Reading an Antibody Interface on a Four-Helix Bundle, One Substitution at a Time

Our target is a copper-binding four-helix bundle protein from Pseudomonas, and the sequence shown may be one domain of it. The binder is an antibody Fv, a VH paired with a VL. Every structure and every effect here is computed, resting on how a structure prediction model judges the interface, and nothing has been measured. Whether any of these designs really binds is unknown.

Target sequence: MDSRREACSRCIVACSLCITRFLLVEDGAGRGAIRRCRELCGECMETCRQMLVLMEQESRYVASYGTFCAAMCRLCAGECARHEMAECQECRKACEALARMVDRQSVDVH

Starting design: VH: QVQLQQSGAELVKPGASVKLSCKASGYTSTGSDVNWVRQRPEQGLEWIGWISLLFGLTQYNEKFKGKATLTTDTSSSTAYMQLSRLTSEDSAVYFCARTDLYTFEEYWGQGTLVTVSA VL: DIVMTQSPATLSVTPGDRVSLSCRASQSVDRFLHWYQQKSHESPRLLIKYASFSASGIPSRFSGSGSGSDFTLSINSVEPEDVGVYYCQNTYLFTDTFGAGTKLELK

Folding the sequences together gives this model.
Amino acid sequence: MDSRREACSRCIVACSLCITRFLLVEDGAGRGAIRRCRELCGECMETCRQMLVLMEQESRYVASYGTFCAAMCRLCAGECARHEMAECQECRKACEALARMVDRQSVDVH
Amino acid sequence: QVQLQQSGAELVKPGASVKLSCKASGYTSTGSDVNWVRQRPEQGLEWIGWISLLFGLTQYNEKFKGKATLTTDTSSSTAYMQLSRLTSEDSAVYFCARTDLYTFEEYWGQGTLVTVSA
Amino acid sequence: DIVMTQSPATLSVTPGDRVSLSCRASQSVDRFLHWYQQKSHESPRLLIKYASFSASGIPSRFSGSGSGSDFTLSINSVEPEDVGVYYCQNTYLFTDTFGAGTKLELK
Repeated sequence: MDSRREACSRCIVACSLCITRFLLVEDGAGRGAIRRCRELCGECMETCRQMLVLMEQESRYVASYGTFCAAMCRLCAGECARHEMAECQECRKACEALARMVDRQSVDVH
Repeated sequence: QVQLQQSGAELVKPGASVKLSCKASGYTSTGSDVNWVRQRPEQGLEWIGWISLLFGLTQYNEKFKGKATLTTDTSSSTAYMQLSRLTSEDSAVYFCARTDLYTFEEYWGQGTLVTVSA
Repeated sequence: DIVMTQSPATLSVTPGDRVSLSCRASQSVDRFLHWYQQKSHESPRLLIKYASFSASGIPSRFSGSGSGSDFTLSINSVEPEDVGVYYCQNTYLFTDTFGAGTKLELK
């Protein structure tokens, strides 16, 4: 539980920094790949914030929402892998770590 | 252009309740948060609580638990805050703020003055 | 709860001054620290997000630095329109807390 919360927090931080870095370099027109990565990071970050709330409240939806959260993290990580920026690579790592941890927890709850 | 329109000023007696509203226009993103902030006369900003528009999940500053209740109406893109058991210490301006999910731009309402007077 | 301590409480300045406003957290908030400006009778305006990233449309004279528990908002050449109150805000893990504010005023 604590490690999953910590992984969510790291993912939120990494996504937010990735987003703010892209916003600083976007020139109003934005490139398609940059926009897509930023938008996926935003959606992933929001998903992780909701996961934290559900875990804190011990919601019965933690397991099913966790599956959705892991899927969003994998999509975000895949897009971040396409960008060489350090913030994107750290975001990729954080999202992959959270997805693996959520998947492991789902299996263990058997 | 995103605009947050808050409900008008309230003048109420001690012990009463009020329900404040915060309506977004020009904004279609789901999942954005609404935060509520209080500012008492000549005082700083106090965070009251947060509500997620996606699931209606809430988090409150412990100071405001039992005082504030946050809700939403997704059909009208409106967030609400009910304040109960009002005292003179609740006289303040109440702001709502939202962050756009995709641009991370932050938008503030104009504030609603609540005056609690005997 | 995380306590945010701002100093000084009031700062009297002359246009053109370089100033620094301090915000200290009672425990680490990583980079989930934001700076706001509030002018008289207005809503707060976001200046700096995540410790060091300028919000859209903010003049370049404003910059932020720090991480963990010690943060600074810098104005490298104060202008008369910068008069107002500056707040720091923690948003780490949904434990949002504002500092008490620093009032910036002209001499």

Residues are numbered sequentially along each chain. The starting design sits across the target's helices. In VH, CDR-H2 places Trp50, Phe55 and Leu57 around target Gln50, Val53, Leu54 and Tyr65, while Ser52 hydrogen-bonds to Gln50. CDR-H3 reaches a more charged patch, where Tyr102 meets target Arg38, Glu39 and Glu43, and Phe104 rests on Ile19 and Met45. In VL, Phe32, Tyr50 and Phe53 cover target Ile12, Val13, Ser16, Thr20 and Leu24, and Phe94 lies against Arg49 and Val53.

At each step, substitutions are made on the running best, and they are kept only if the prediction improves. Try to guess each outcome before reading on.

Step 1. The substitutions are VH G31L in CDR-H1 and VH L53P in CDR-H2. Gly31 makes only slight contact with target Glu46, and Leu53 has no steady target contact. Computed binding goes down, so the starting design remains the running best. The model places neither new residue reliably. Leucine offers nothing polar to a glutamate, which may count against G31L, but the pair is not separated.

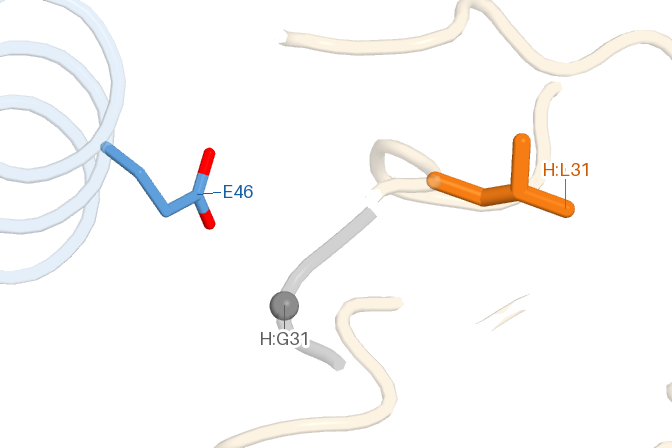
Close-up of VH G31L laid onto the earlier design's pose, with the old side chain gray, the new one orange and target Glu46 blue. The close-ups each come from a single predicted structure, whose polar contacts are dashed; some don't hold up in repeat predictions, and the text doesn't count them.

Step 2. Both substitutions are in VL: F53W in CDR-L2 and F94H in CDR-L3. Phe53 packs against target Thr20 and Leu24, Phe94 against Arg49 and Val53. The variant comes out behind in the prediction, and the running best stands. Neither new side chain has a dependable position. Tryptophan's extra bulk and histidine's polarity are both plausible causes, and the step cannot say which matters.

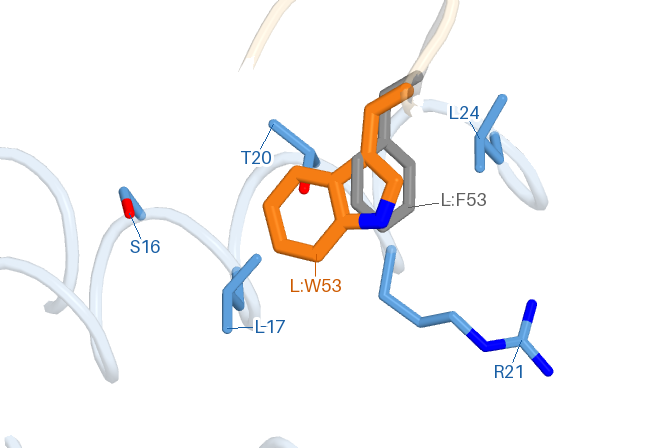
Close-up of VL F53W laid onto the earlier design's pose, with target Ser16, Leu17, Thr20, Arg21 and Leu24.

Step 3. Here we have VH L57M in CDR-H2 and VH Y102H in CDR-H3. Leu57 packs on target Gln50 and Leu54. Tyr102 hydrogen-bonds to Arg38 through its backbone, lies against Glu39 and Glu43, and also hydrogen-bonds to Glu43. The modelled interface deteriorates, and the running best is unchanged. No trustworthy contacts are reported for Met57 or His102. Losing tyrosine's larger aromatic ring may contribute, though the loss belongs to the pair.

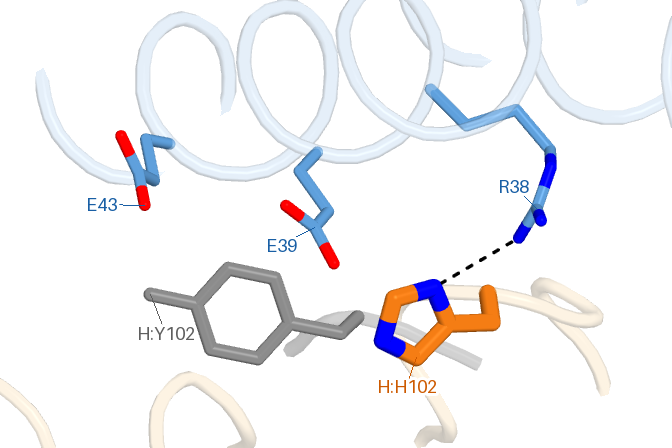
Close-up of VH Y102H, with target Arg38, Glu39 and Glu43.

Step 4. VH F104Y is a single substitution in CDR-H3, where Phe104 packs on target Ile19 and Met45. There is a predicted loss, and Phe104 stays. Tyr104 is not placed with confidence. The two rings are alike, so the added polar hydroxyl, next to hydrophobic Ile19 and Met45, is the likely problem.

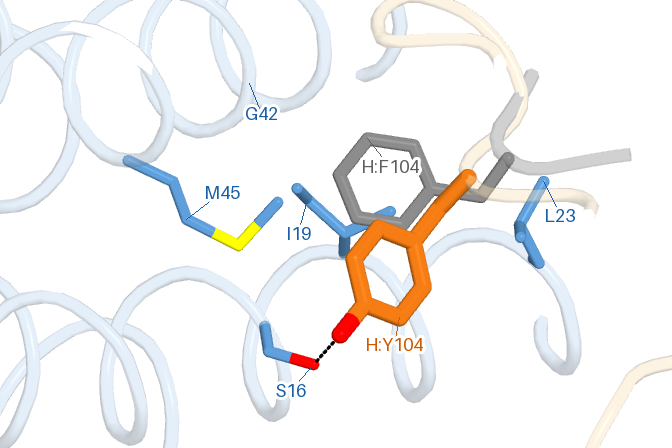
Close-up of VH F104Y, with target Ser16, Ile19, Leu23, Gly42 and Met45.

Step 5. VH L54E changes a CDR-H2 residue that has no steady contact with the target. Predicted affinity is lower, and the running best keeps Leu54. The model cannot settle where Glu54 goes, and with no contact before or after, the contacts do not explain the result.

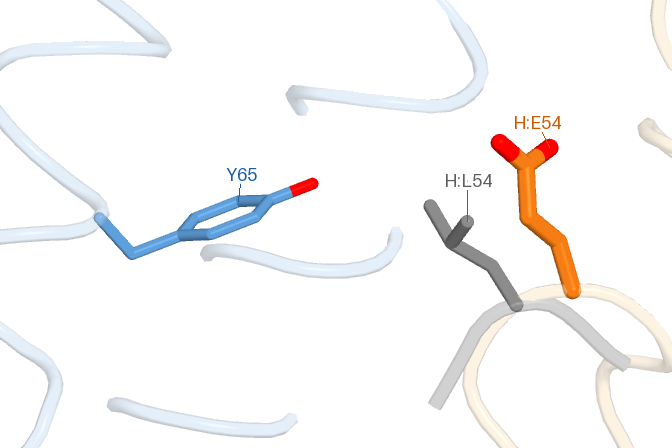
Close-up of VH L54E laid onto the earlier design's pose, with target Tyr65.

Step 6. VH L57I in CDR-H2 is combined with VL F32L in CDR-L1. Leu57 packs on target Gln50 and Leu54, and Phe32 on Ile12 and Val13. The double variant comes out ahead in the prediction and becomes the running best. Ile57 and Leu32 keep the same listed partners as their predecessors. Both stay hydrophobic, which suits these neighbors, but the contacts do not show where the gain arises or how the two share it.

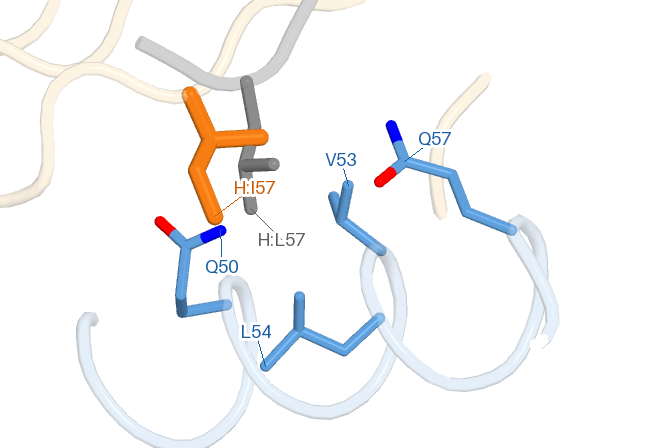
Close-up of VH L57I, with target Gln50, Val53, Leu54 and Gln57.

Step 7. VH S52Y in CDR-H2 joins VH Y102L in CDR-H3. In the running best, Ser52 hydrogen-bonds to target Glu46, while Tyr102 keeps its contacts with Arg38, Glu39 and Glu43. Computed binding goes down sharply, and both substitutions are dropped. Neither new residue is confidently positioned. Leucine cannot replace tyrosine's side-chain hydrogen bond to Glu43, and Tyr52 may be too large, but the blame cannot be divided.

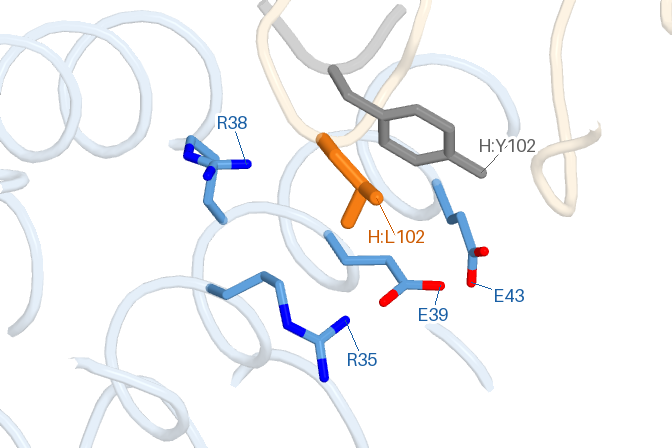
Close-up of VH Y102L, with target Arg35, Arg38, Glu39 and Glu43.

Step 8. VH F55Q replaces a CDR-H2 phenylalanine that packs on target Gln50 and Tyr65. The predicted loss is large, and Phe55 is retained. Gln55 has no reliable pose. Glutamine gives up the aromatic, hydrophobic surface that faces Tyr65, a likely reason for the drop.

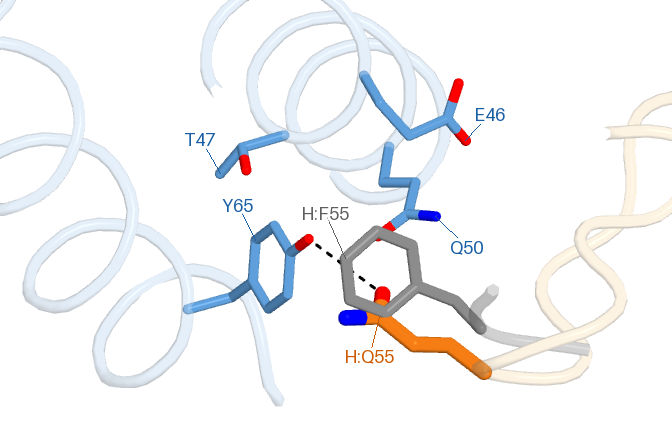
Close-up of VH F55Q, with target Glu46, Thr47, Gln50 and Tyr65.

Step 9. VH S52D puts an acid in CDR-H2 where Ser52 hydrogen-bonds to target Glu46. Predicted affinity is much lower, so the running best holds on to Ser52. The contacts of Asp52 are left unresolved. A negative charge near Glu46 probably meets repulsion.

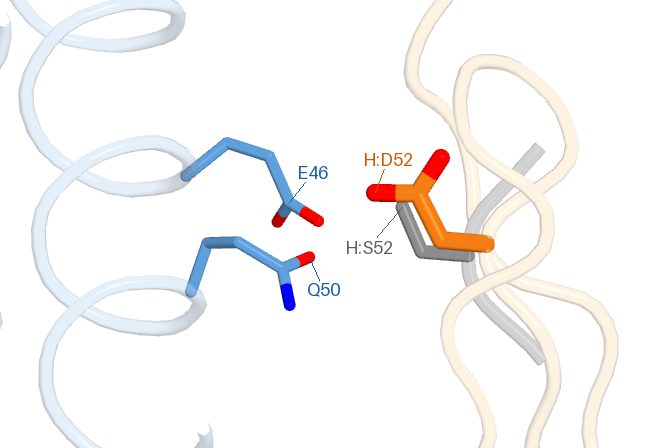
Close-up of VH S52D laid onto the earlier design's pose, with target Glu46 and Gln50.

Step 10. VH I57T returns to the CDR-H2 position where Ile57 packs on target Gln50 and Leu54. The modelled interface deteriorates, and Ile57 remains. Thr57 is not confidently placed. Threonine is branched like isoleucine but smaller and more polar, so lost hydrophobic surface is the probable cause.

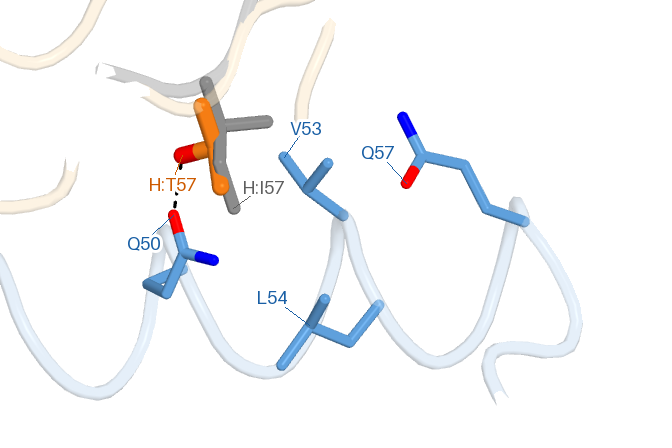
Close-up of VH I57T, with target Gln50, Val53, Leu54 and Gln57.

Step 11. VH Y102N stands alone in CDR-H3. Tyr102 still has its backbone hydrogen bond to target Arg38, its packing on Glu39 and Glu43, and its hydrogen bond to Glu43. The variant falls far behind in the prediction, and the running best is unaltered. Asn102 has no firm placement. Asparagine is polar but short, so it likely covers much less of this patch.

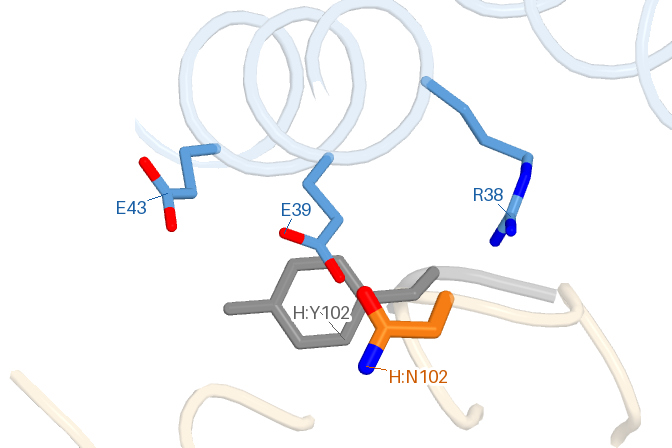
Close-up of VH Y102N, with target Arg38, Glu39 and Glu43.

Step 12. VL F94P is a single substitution in CDR-L3, where Phe94 now packs on target Leu52, Val53 and Glu56. Computed binding goes up by a wide margin, and Pro94 enters the running best. It keeps Leu52 and Val53 but not Glu56. Elsewhere, VH Asp33 gains a hydrogen bond to Gln50, VL Phe53 exchanges Leu17 for Leu23, and VH Phe55 leaves Gln50. Proline's compact, rigid shape may suit this loop better than a bulky ring.

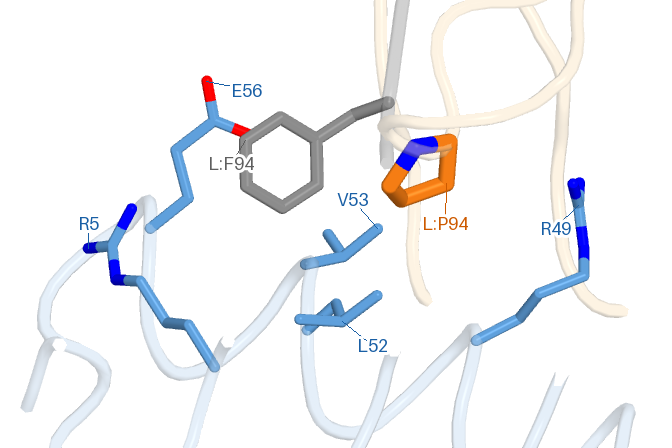
Close-up of VL F94P, with target Arg5, Arg49, Leu52, Val53 and Glu56.

Step 13. Two neighbors in CDR-H3 change together: VH Y102F and VH T103G. Tyr102 has the same contacts as before, including the hydrogen bond to target Glu43, and Thr103 only grazes Leu23 and Arg38. A large predicted loss follows, and neither change is kept. The model commits to no position for Phe102 or Gly103. Phenylalanine lacks the hydroxyl that can bond to Glu43, and glycine may loosen the loop, so the cause stays shared.

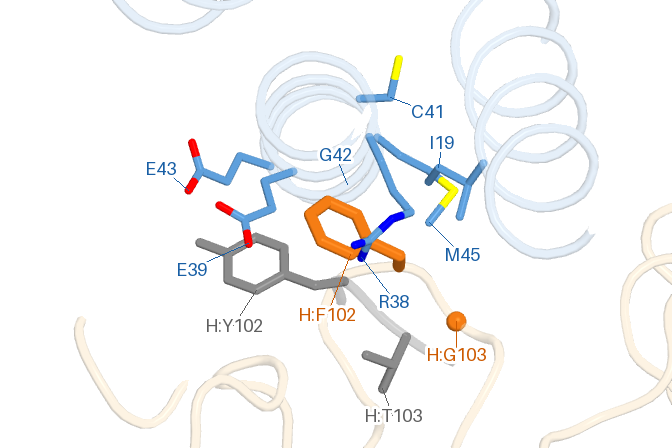
Close-up of VH Y102F and T103G laid onto the earlier design's pose, with target Ile19, Arg38, Glu39, Cys41, Gly42, Glu43 and Met45.

Step 14. VH D33S in CDR-H1 accompanies VH Y102R in CDR-H3. Asp33 forms a salt bridge with target Arg49 and hydrogen-bonds to Gln50, but its charge also sits close to that of Glu46. Tyr102 holds its usual contacts with Arg38, Glu39 and Glu43. The modelled interface improves, and the pair joins the running best. Ser33 hydrogen-bonds to Glu46, while Arg102 keeps the backbone hydrogen bond to Arg38 and the packing on Glu39. Phe104 shifts from Thr20 and Met45 toward Arg38 and Gly42. Together the substitutions make the binder less negative beside target glutamates, a likely benefit, though neither is tested alone.

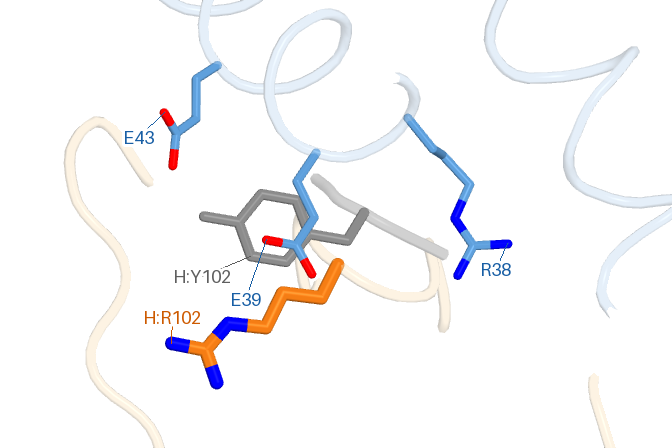
Close-up of VH Y102R, with target Arg38, Glu39 and Glu43.

Step 15. VH F104L revisits CDR-H3, where Phe104 now packs on target Ile19, Arg38 and Gly42. The variant ranks behind in the prediction, and Phe104 stays. Leu104 keeps only Ile19, and VL Leu32, Lys49 and Phe53 each lose a contact as well. Leucine is smaller and not aromatic, so it probably fills this site less completely.

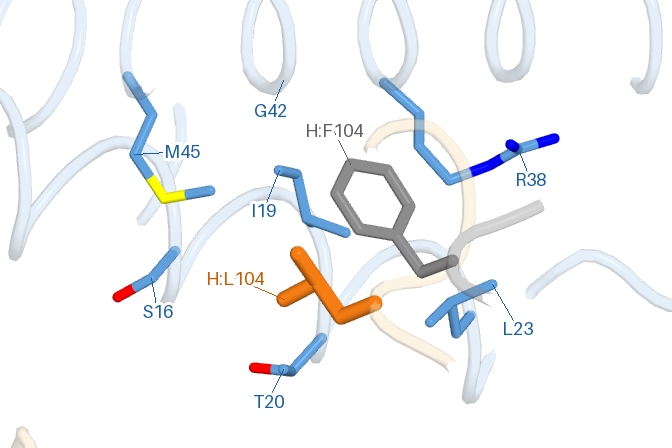
Close-up of VH F104L, with target Ser16, Ile19, Thr20, Leu23, Arg38, Gly42 and Met45.

The overall best is therefore the design from step 14. It carries D33S, L57I and Y102R in VH, and F32L and F94P in VL. Its computed binding is far above that of the starting design.

Final design: VH: QVQLQQSGAELVKPGASVKLSCKASGYTSTGSSVNWVRQRPEQGLEWIGWISLLFGITQYNEKFKGKATLTTDTSSSTAYMQLSRLTSEDSAVYFCARTDLRTFEEYWGQGTLVTVSA VL: DIVMTQSPATLSVTPGDRVSLSCRASQSVDRLLHWYQQKSHESPRLLIKYASFSASGIPSRFSGSGSGSDFTLSINSVEPEDVGVYYCQNTYLPTDTFGAGTKLELK

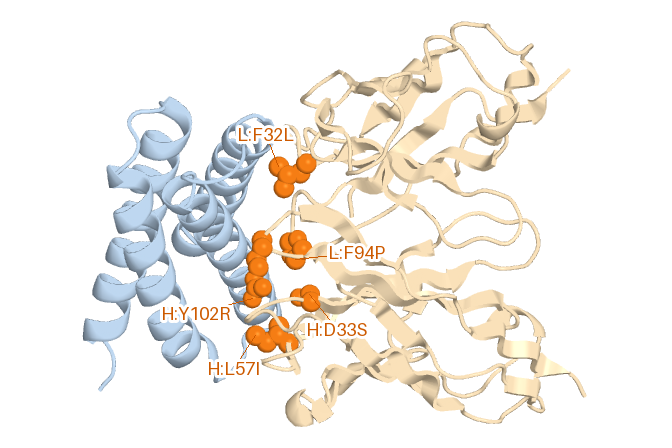
The whole final complex, with the target pale blue, the binder pale orange and the side chains that differ from the start shown as orange spheres.

So what does this target want from a binder? The predictions favor a hydrophobic CDR-H2. Phe55 should stay aromatic, facing target Tyr65 and Phe68, and position 57 favors isoleucine over polar threonine. Ser52 should stay small and uncharged: aspartate does badly alone, and tyrosine does badly in a pair. Trp50, never varied, packs on Gln50 and Val53.

In CDR-H3, the predictions favor phenylalanine at 104, since both tyrosine and leucine cost binding. Position 102, beside Arg38, Glu39 and Glu43, favors a long side chain that suits acidic neighbors. Tyrosine serves well and arginine appears in the best design, though its gain is shared with D33S. Asparagine is a clear loss there, while histidine, leucine and phenylalanine fail only in company.

In VL, compact proline at 94 is the clearest single gain. Leu32 is acceptable, with its own effect unproven, and Phe53 is best left alone until tryptophan is tested by itself. Arg49 on the target is worth keeping engaged, as VL Asp96 does through a salt bridge in the final model. Above all, avoid adding negative charge near Glu46, and avoid trading hydrophobic surface for polar groups where the target offers Ile19, Val53, Leu54 or Tyr65.